# Editing a nanobody against a Streptomyces DUF5655 protein

An arginine sits in a loop near the start of the target chain, offering a positive charge and a long side chain to pack against. Around it lie more basic residues and several nonpolar surfaces. The target is a DUF5655 domain-containing protein from Streptomyces, possibly a single domain of it, and the binder is a 120-residue nanobody. All structures and binding outcomes here come from computer prediction, not from measurement.

Target sequence: MPSVTGQPTAIKRAHRGGAGLPSTRKRDGAMTELVEAVDEVLLGIGDGVTRVQRKQYVAYQRLRNFACVCPPQHTKLLVYLKADPKEVDLVPGFTRDVTGLGHHGTGDLEVQLRTERDLDRARDVFRASYAAA

Starting nanobody: QVQLQESGGGLVQPGGSLRLSCAASGLTYFFYDMSWYRQAPGKERELVATTDNVDGETQYADSVKGRFTISRDNAKNTVSLQMNSLKPEDTAVYYCNLKLLFSDGSENYWGQGTQVTVSS

This is the structural model for those sequences.
Amino acid sequence: MPSVTGQPTAIKRAHRGGAGLPSTRKRDGAMTELVEAVDEVLLGIGDGVTRVQRKQYVAYQRLRNFACVCPPQHTKLLVYLKADPKEVDLVPGFTRDVTGLGHHGTGDLEVQLRTERDLDRARDVFRASYAAA
Amino acid sequence: QVQLQESGGGLVQPGGSLRLSCAASGLTYFFYDMSWYRQAPGKERELVATTDNVDGETQYADSVKGRFTISRDNAKNTVSLQMNSLKPEDTAVYYCNLKLLFSDGSENYWGQGTQVTVSS
Repeated sequence: MPSVTGQPTAIKRAHRGGAGLPSTRKRDGAMTELVEAVDEVLLGIGDGVTRVQRKQYVAYQRLRNFACVCPPQHTKLLVYLKADPKEVDLVPGFTRDVTGLGHHGTGDLEVQLRTERDLDRARDVFRASYAAA
Repeated sequence: QVQLQESGGGLVQPGGSLRLSCAASGLTYFFYDMSWYRQAPGKERELVATTDNVDGETQYADSVKGRFTISRDNAKNTVSLQMNSLKPEDTAVYYCNLKLLFSDGSENYWGQGTQVTVSS
């Protein structure tokens, strides 16, 4: 049976004391910049938005979560939205229906962002999710 | 570019106290841990204390438990290490570490280090 979930689920926080240094893999900063850009868009999407830090995602709330931003992978960032996937023209590699699937955060619509151009494409579905909250 | 600024090191007698501070500038990311490490002459750098940016969960090396306290001020992106009952064995360069967490790995930033010397 094919699985539609394959998303990374947890960041690793545990450290053990001892002789070893943490592993250092340098990224080019694109994903941290993209997270910042998404934050700016979501905080400015409408009135009454609050941001709540969770261990595995950042939640953006009106009365309840309308967007959950997960820690990025090397080249992509996952955002989960309250929007109804049946009301969205799903695009492979960009928007996915995750109804009934396990993931961190709330919301049945997954949006995959790799660039700020992807963020520009996502603005309307972000607005729809905010409005439905 | 994230930058770390450490302060608070110095020379102190055994039984004394010091408070180290580390301020992170340019930090706009949400998923990170801040830690203190130390390196004594001739030894490997070792973890001293760590704290997360969510619920303040902390971990300490056994050698410092009950004597050292890590604390954070999220408004200022600052982490501090209160060091009490200092011993000559605590003599080391202390480094601030910022660990950015991603779903598939991490990225580390280090301060320049601050010397702590515990001597009569």

Residues are numbered sequentially along each chain, without an antibody numbering scheme. That arginine is the target's Arg13, initially paired with the binder's Asp33. Each trial makes an edit to the binder and compares the result with the parent sequence, meaning the best design so far.

## Trial 1: S106E

S106E, in CDR3, is predicted to strengthen binding. Ser106 only grazes the target's Ser23, Arg25 and Arg27, whereas the longer glutamate packs against Ser23 and hydrogen-bonds to its backbone. The binder's Asn108 also gains a backbone hydrogen bond to target Lys26. Extra reach probably helps secure this loop, and an acid suits its basic character, although Glu106 forms no salt bridge. The edit joins the parent sequence.

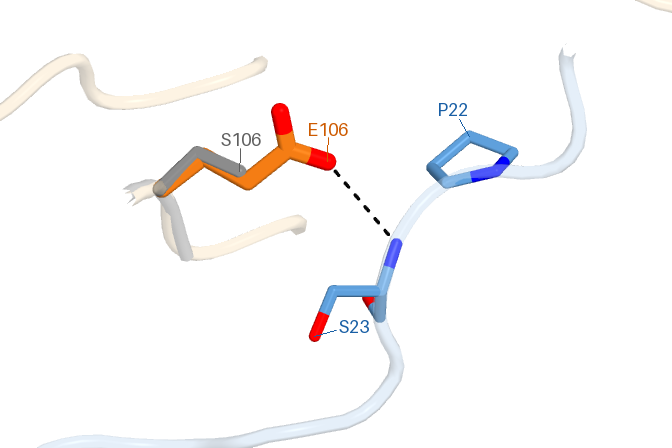
S106E beside target Pro22 and Ser23, with the old side chain gray, the new one orange and target residues blue. The close-ups each come from a single predicted structure, whose polar contacts are dashed; a bond that most other predictions lack is treated as absent in the text.

## Trial 2: D104S

With D104S in CDR3, the nanobody is a poorer predicted binder. Asp104 forms a salt bridge with target Arg27, hydrogen-bonds to the backbone of His74, and packs against Gln73 and His74. Serine retains only the packing, and the binder's Glu106 lets go of target Ser23. The missing carboxylate is the likely cause, so Asp104 stays.

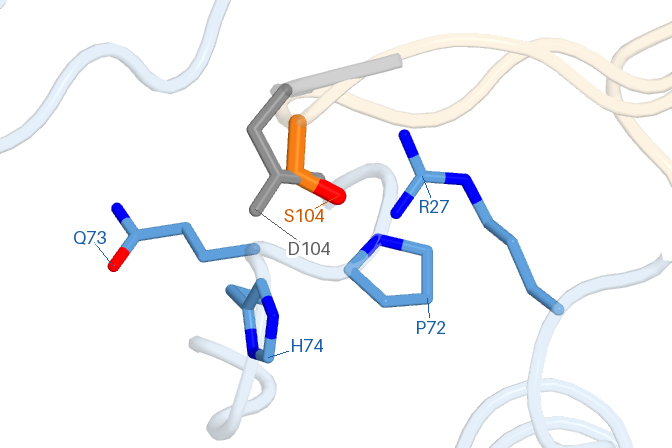
D104S with target Arg27, Pro72, Gln73 and His74.

## Trial 3: Q59E

Q59E, in CDR2, leaves predicted binding about the same. Gln59 packs against target His15 and hydrogen-bonds to it, while glutamate merely brushes His15, Arg16 and Gly17. Giving up those contacts costs little, which suggests that they are peripheral. The parent sequence keeps Gln59.

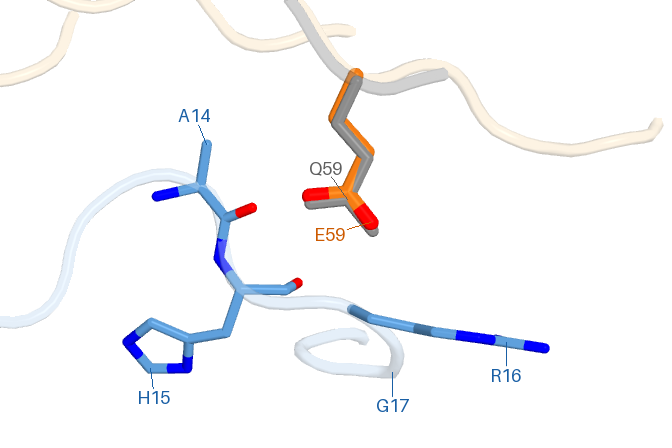
Q59E with target Ala14, His15, Arg16 and Gly17.

## Trial 4: D104N

D104N is predicted to weaken binding. Asparagine is close to aspartate in shape, yet it holds no steady contact with the target, and the salt bridge to Arg27 disappears. Both neutral replacements fall short, pointing to the negative charge as what matters at this CDR3 position. The edit is dropped.

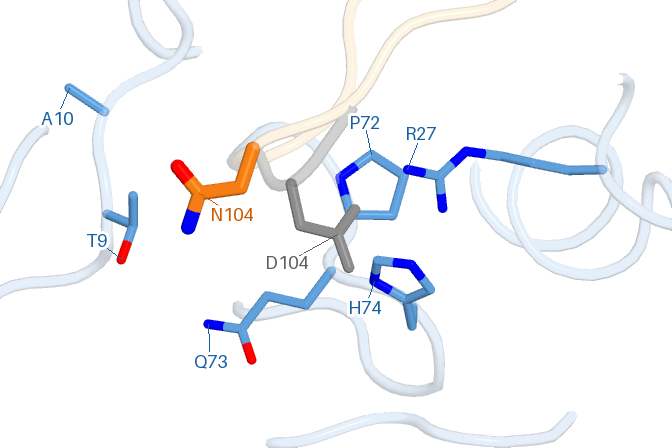
D104N with target Thr9, Ala10, Arg27 and Pro72 through His74.

## Trial 5: D52E

Predicted binding is essentially unchanged by D52E in CDR2. Asp52 scarcely reaches the target's Arg13 and Lys55, and the longer glutamate forms salt bridges with both. However, the binder's Leu101 stops packing against Arg13, so the gain may be offset by a loss on the same arginine. Asp52 remains.

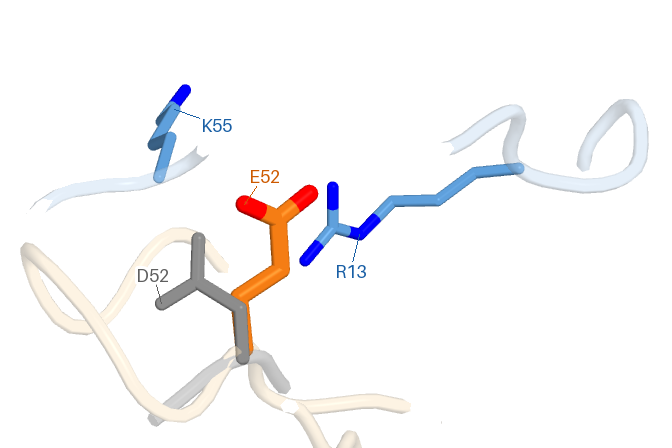
D52E with target Arg13 and Lys55.

## Trial 6: F30V

F30V, in CDR1, yields a poorer predicted binder. The phenylalanine spans target Val35 and Asp39 on a helix and Arg51 and Val58 on strands. Valine preserves the backbone hydrogen bond to target Gln53 but packs only against Val58. It is apparently too small to cover this surface, and Phe30 is kept.

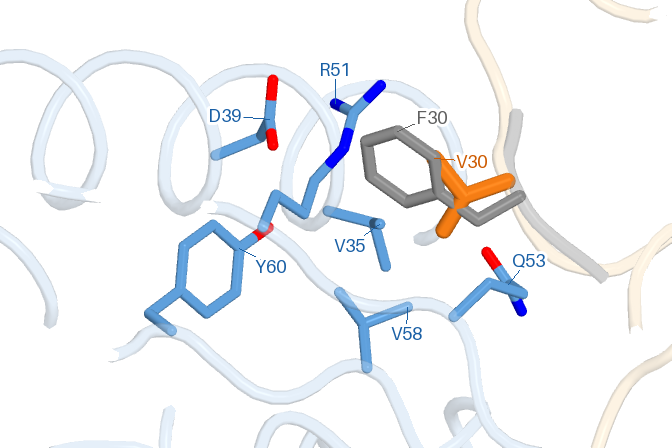
F30V with target Val35, Asp39, Arg51, Gln53, Val58 and Tyr60.

## Trial 7: L101S

The CDR3 edit L101S weakens predicted binding. Leucine rests against target Ile11 and Arg13, whereas the small, polar serine just grazes Pro71. The binder's Phe31 also loses Ile11, and its Asp33 loses the salt bridge to Arg13. Leu101 therefore seems to steady this target loop for its neighbors, and it stays.

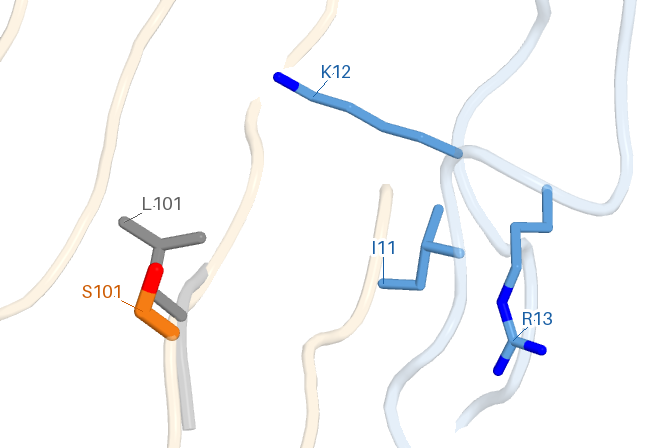
L101S with target Ile11, Lys12 and Arg13.

## Trial 8: F31V

F31V, in CDR1, is predicted to weaken binding severely. Phe31 nestles among the target's Ile11, Tyr57, Val58, Cys70 and Pro71, a largely nonpolar group well suited to an aromatic ring. The valine variant cannot be placed on the target with confidence, so its contacts are unknown. The ring is plausibly an anchor for the whole interface, and the parent sequence retains it.

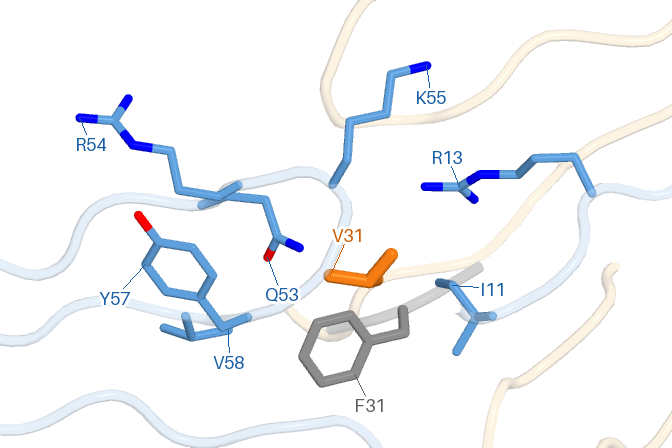
F31V laid onto the earlier design's pose, with target Ile11, Arg13, Gln53, Arg54, Lys55, Tyr57 and Val58.

## Trial 9: G105S

G105S, in CDR3, makes a poorer predicted binder. Glycine has only slight contact with target Arg27, and serine adds a hydrogen bond to it, so the contacts do not explain the result. Perhaps the loop needs a backbone conformation that glycine adopts more easily. Gly105 is retained.

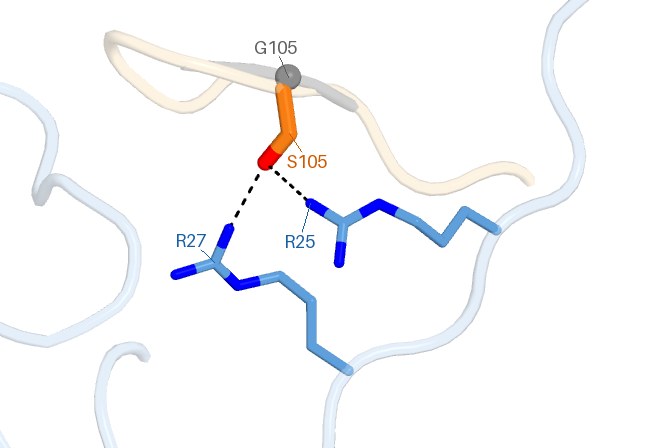
G105S with target Arg25 and Arg27.

## Trial 10: K99T

K99T, in CDR3, neither strengthens nor weakens predicted binding appreciably. Lys99 hardly meets target Pro22, and threonine makes no lasting contact. Some contacts shift elsewhere, including the loss of binder Glu106's hold on target Ser23, but the lysine itself appears to contribute little. The parent sequence is unchanged.

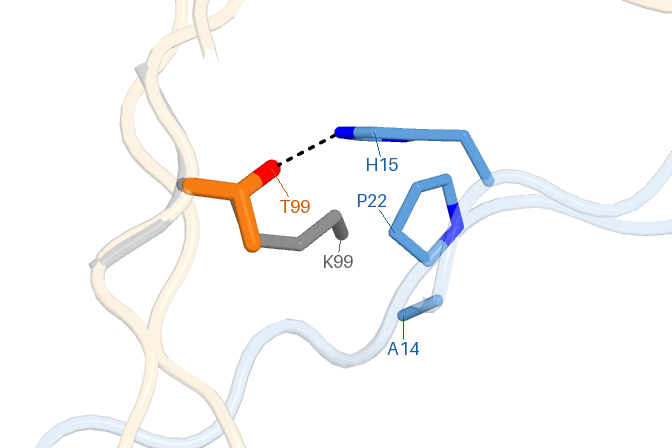
K99T with target Ala14, His15 and Pro22.

## Trial 11: D33T

D33T, at the end of CDR1, gives a much poorer predicted binder. The salt bridge to target Arg13 is lost, and threonine finds no steady partner. The nanobody shifts its pose, with its Phe31 leaving target Ile11 and its Tyr37 leaving Pro22. The charge pair may help fix the binder's orientation, and Asp33 stays.

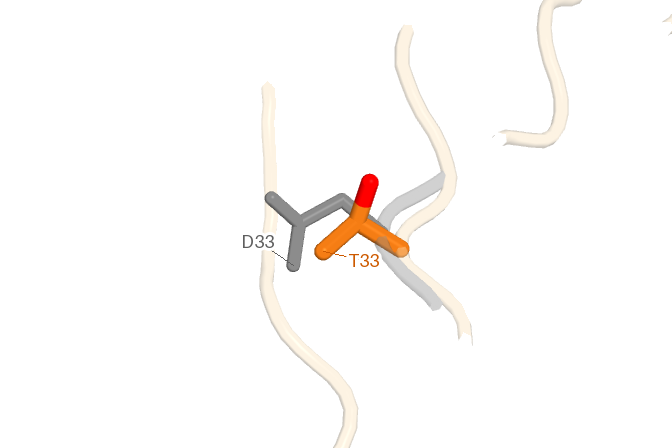
D33T, with the old binder laid onto the new pose and no target residue near enough to draw.

## Trial 12: K99Y

Predicted binding weakens sharply with K99Y. Where lysine only skims target Pro22, tyrosine packs against Ala14. Although the binder's Glu107 gains a salt bridge to target Arg27, its Tyr37, Gln59 and Ser103 lose their packing against target Pro22, His15 and Pro71, respectively. Since threonine is tolerated here, the bulky ring is a likelier culprit than the lost charge. The edit is discarded.

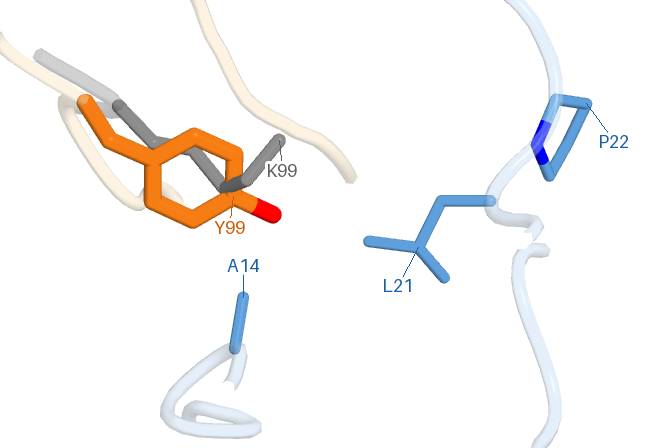
K99Y with target Ala14, Leu21 and Pro22.

## Trial 13: S103L

S103L, in CDR3, produces a better predicted binder. Ser103 packs against target Pro71 and hydrogen-bonds to the backbone from Pro71 through Gln73. Leucine gives up the side-chain hydrogen bonds, keeps the backbone-to-backbone bond with Pro72, and packs against Thr9, Ala10, Pro71, Pro72 and Gln73. Bridging these target loops with a nonpolar side chain seems worth more than the hydroxyl. The parent sequence now carries S103L along with S106E.

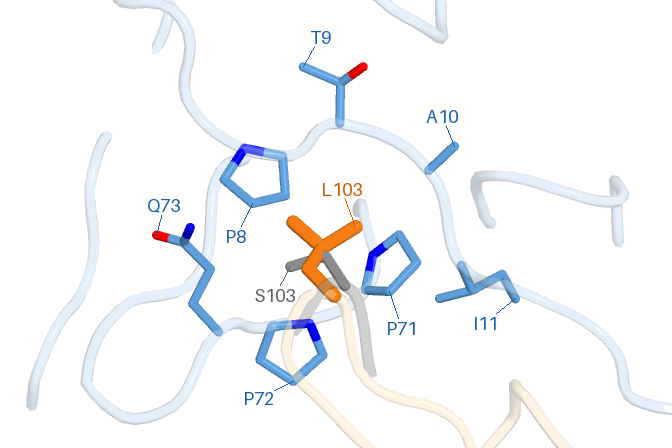
S103L with target Pro8 through Ile11 and Pro71 through Gln73.

## Trial 14: D33N

D33N is predicted to weaken binding greatly. In the current parent sequence, Asp33 both pairs with target Arg13 and hydrogen-bonds to the backbone of Ala14. Asparagine maintains neither contact, the pose moves, and the binder's Tyr32 loses its backbone hydrogen bond to Arg13. Together with D33T, this suggests that similar size and polarity cannot substitute for the charge. Asp33 is kept.

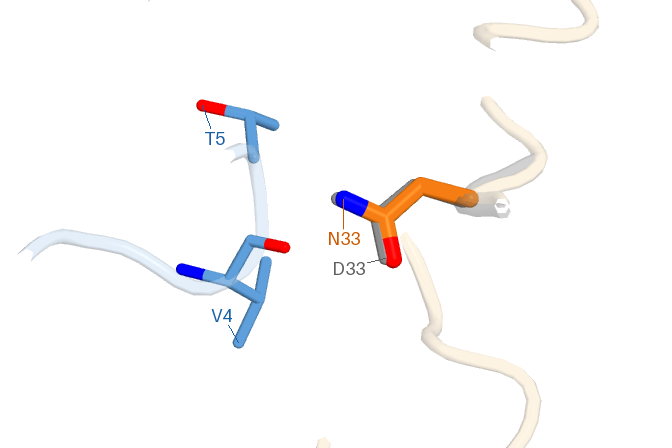
D33N, with the old binder laid onto the new pose, near target Val4 and Thr5.

## Trial 15: N53D

The CDR2 edit N53D results in a poorer predicted binder. Asparagine's hydrogen bond to target Arg13 becomes a salt bridge, but the binder's Tyr32 and Asp52 lose their own contacts with that arginine. Another acid may disturb an arrangement in which Asp33 already answers the charge. Asn53 remains.

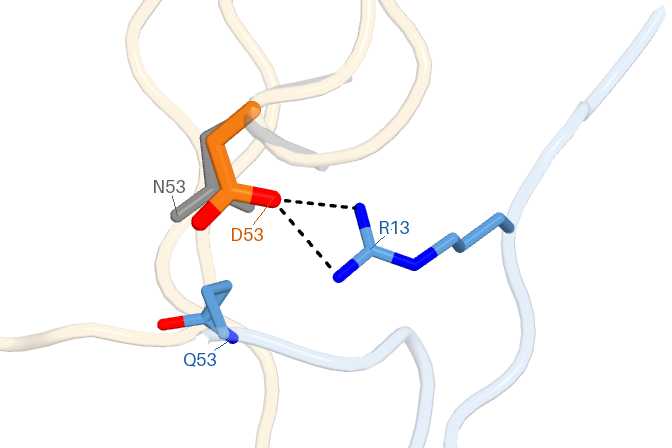
N53D with target Arg13 and Gln53.

## Trial 16: L101P

With L101P, predicted binding is far weaker. Leucine packs against target Ile11 and Arg13, while the proline variant has no reliable pose from which to read contacts. Like serine, proline lacks leucine's reach, and it also restricts the backbone and removes an amide hydrogen, which could distort CDR3. Leu101 stays.

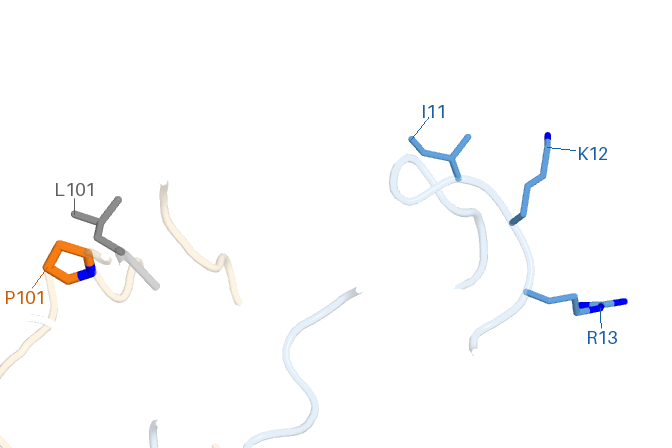
L101P with target Ile11, Lys12 and Arg13.

## Trial 17: D52S

D52S is predicted to weaken binding. Asp52 now packs against target Arg13, and serine hydrogen-bonds to it instead. The binder's Asp55 gains a salt bridge to Arg13, but its Phe30 and Tyr32 lose backbone hydrogen bonds to target Gln53 and Arg13, respectively. Glutamate was tolerated here, so an acid may help preserve the local arrangement. The edit is not kept.

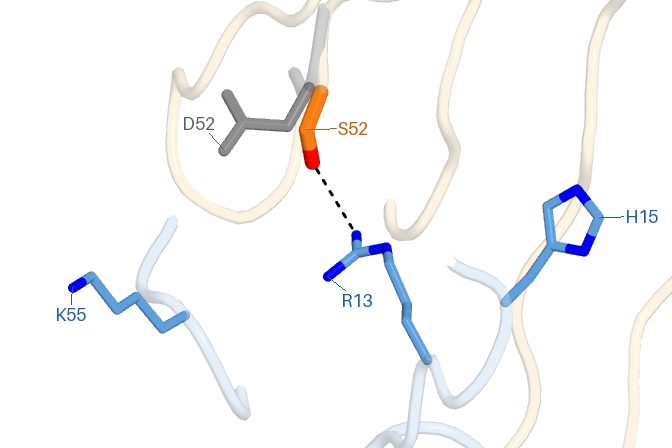
D52S with target Arg13, His15 and Lys55.

## The resulting design

The best design overall combines S106E and S103L. It is a far better predicted binder than the starting nanobody, and its interface is modelled with confidence.

Final nanobody: QVQLQESGGGLVQPGGSLRLSCAASGLTYFFYDMSWYRQAPGKERELVATTDNVDGETQYADSVKGRFTISRDNAKNTVSLQMNSLKPEDTAVYYCNLKLLFLDGEENYWGQGTQVTVSS

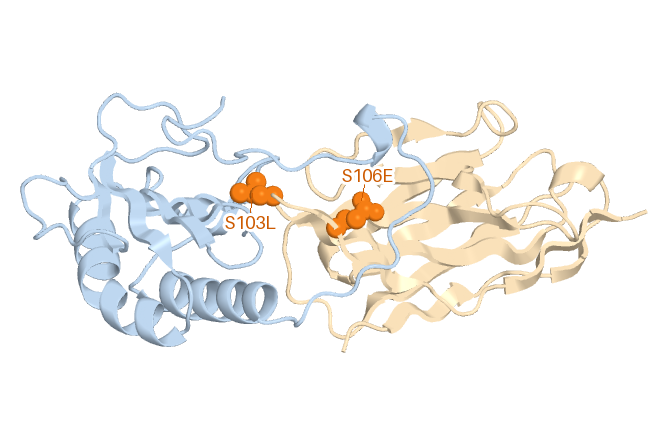
The whole final complex, with the target pale blue, the binder pale orange and the side chains that differ from the start as orange spheres.

## What this target wants from a binder

The predictions favor large nonpolar side chains on the target's packing surfaces. The binder's Phe31 fills the site around target Ile11, Tyr57 and Val58, and Phe30 covers the surface from Val35 to Arg51. In CDR3, Leu101 supports target Ile11 and Arg13, while Leu103 bridges the loops bearing Ala10 and Pro71.

They also favor precisely placed acids: above all the binder's Asp33 against target Arg13, then Asp104 against target Arg27. Glutamate at binder position 106 reaches the backbone of target Ser23, and position 52 accepts either acid.

The edits to avoid are shrinking the nonpolar anchors, neutralizing Asp33, Asp52 or Asp104, and putting proline at 101 or a bulky ring at 99. Gly105 and Asn53 are best left as they are in these models, where a new hydrogen bond or salt bridge does not by itself make a better predicted binder.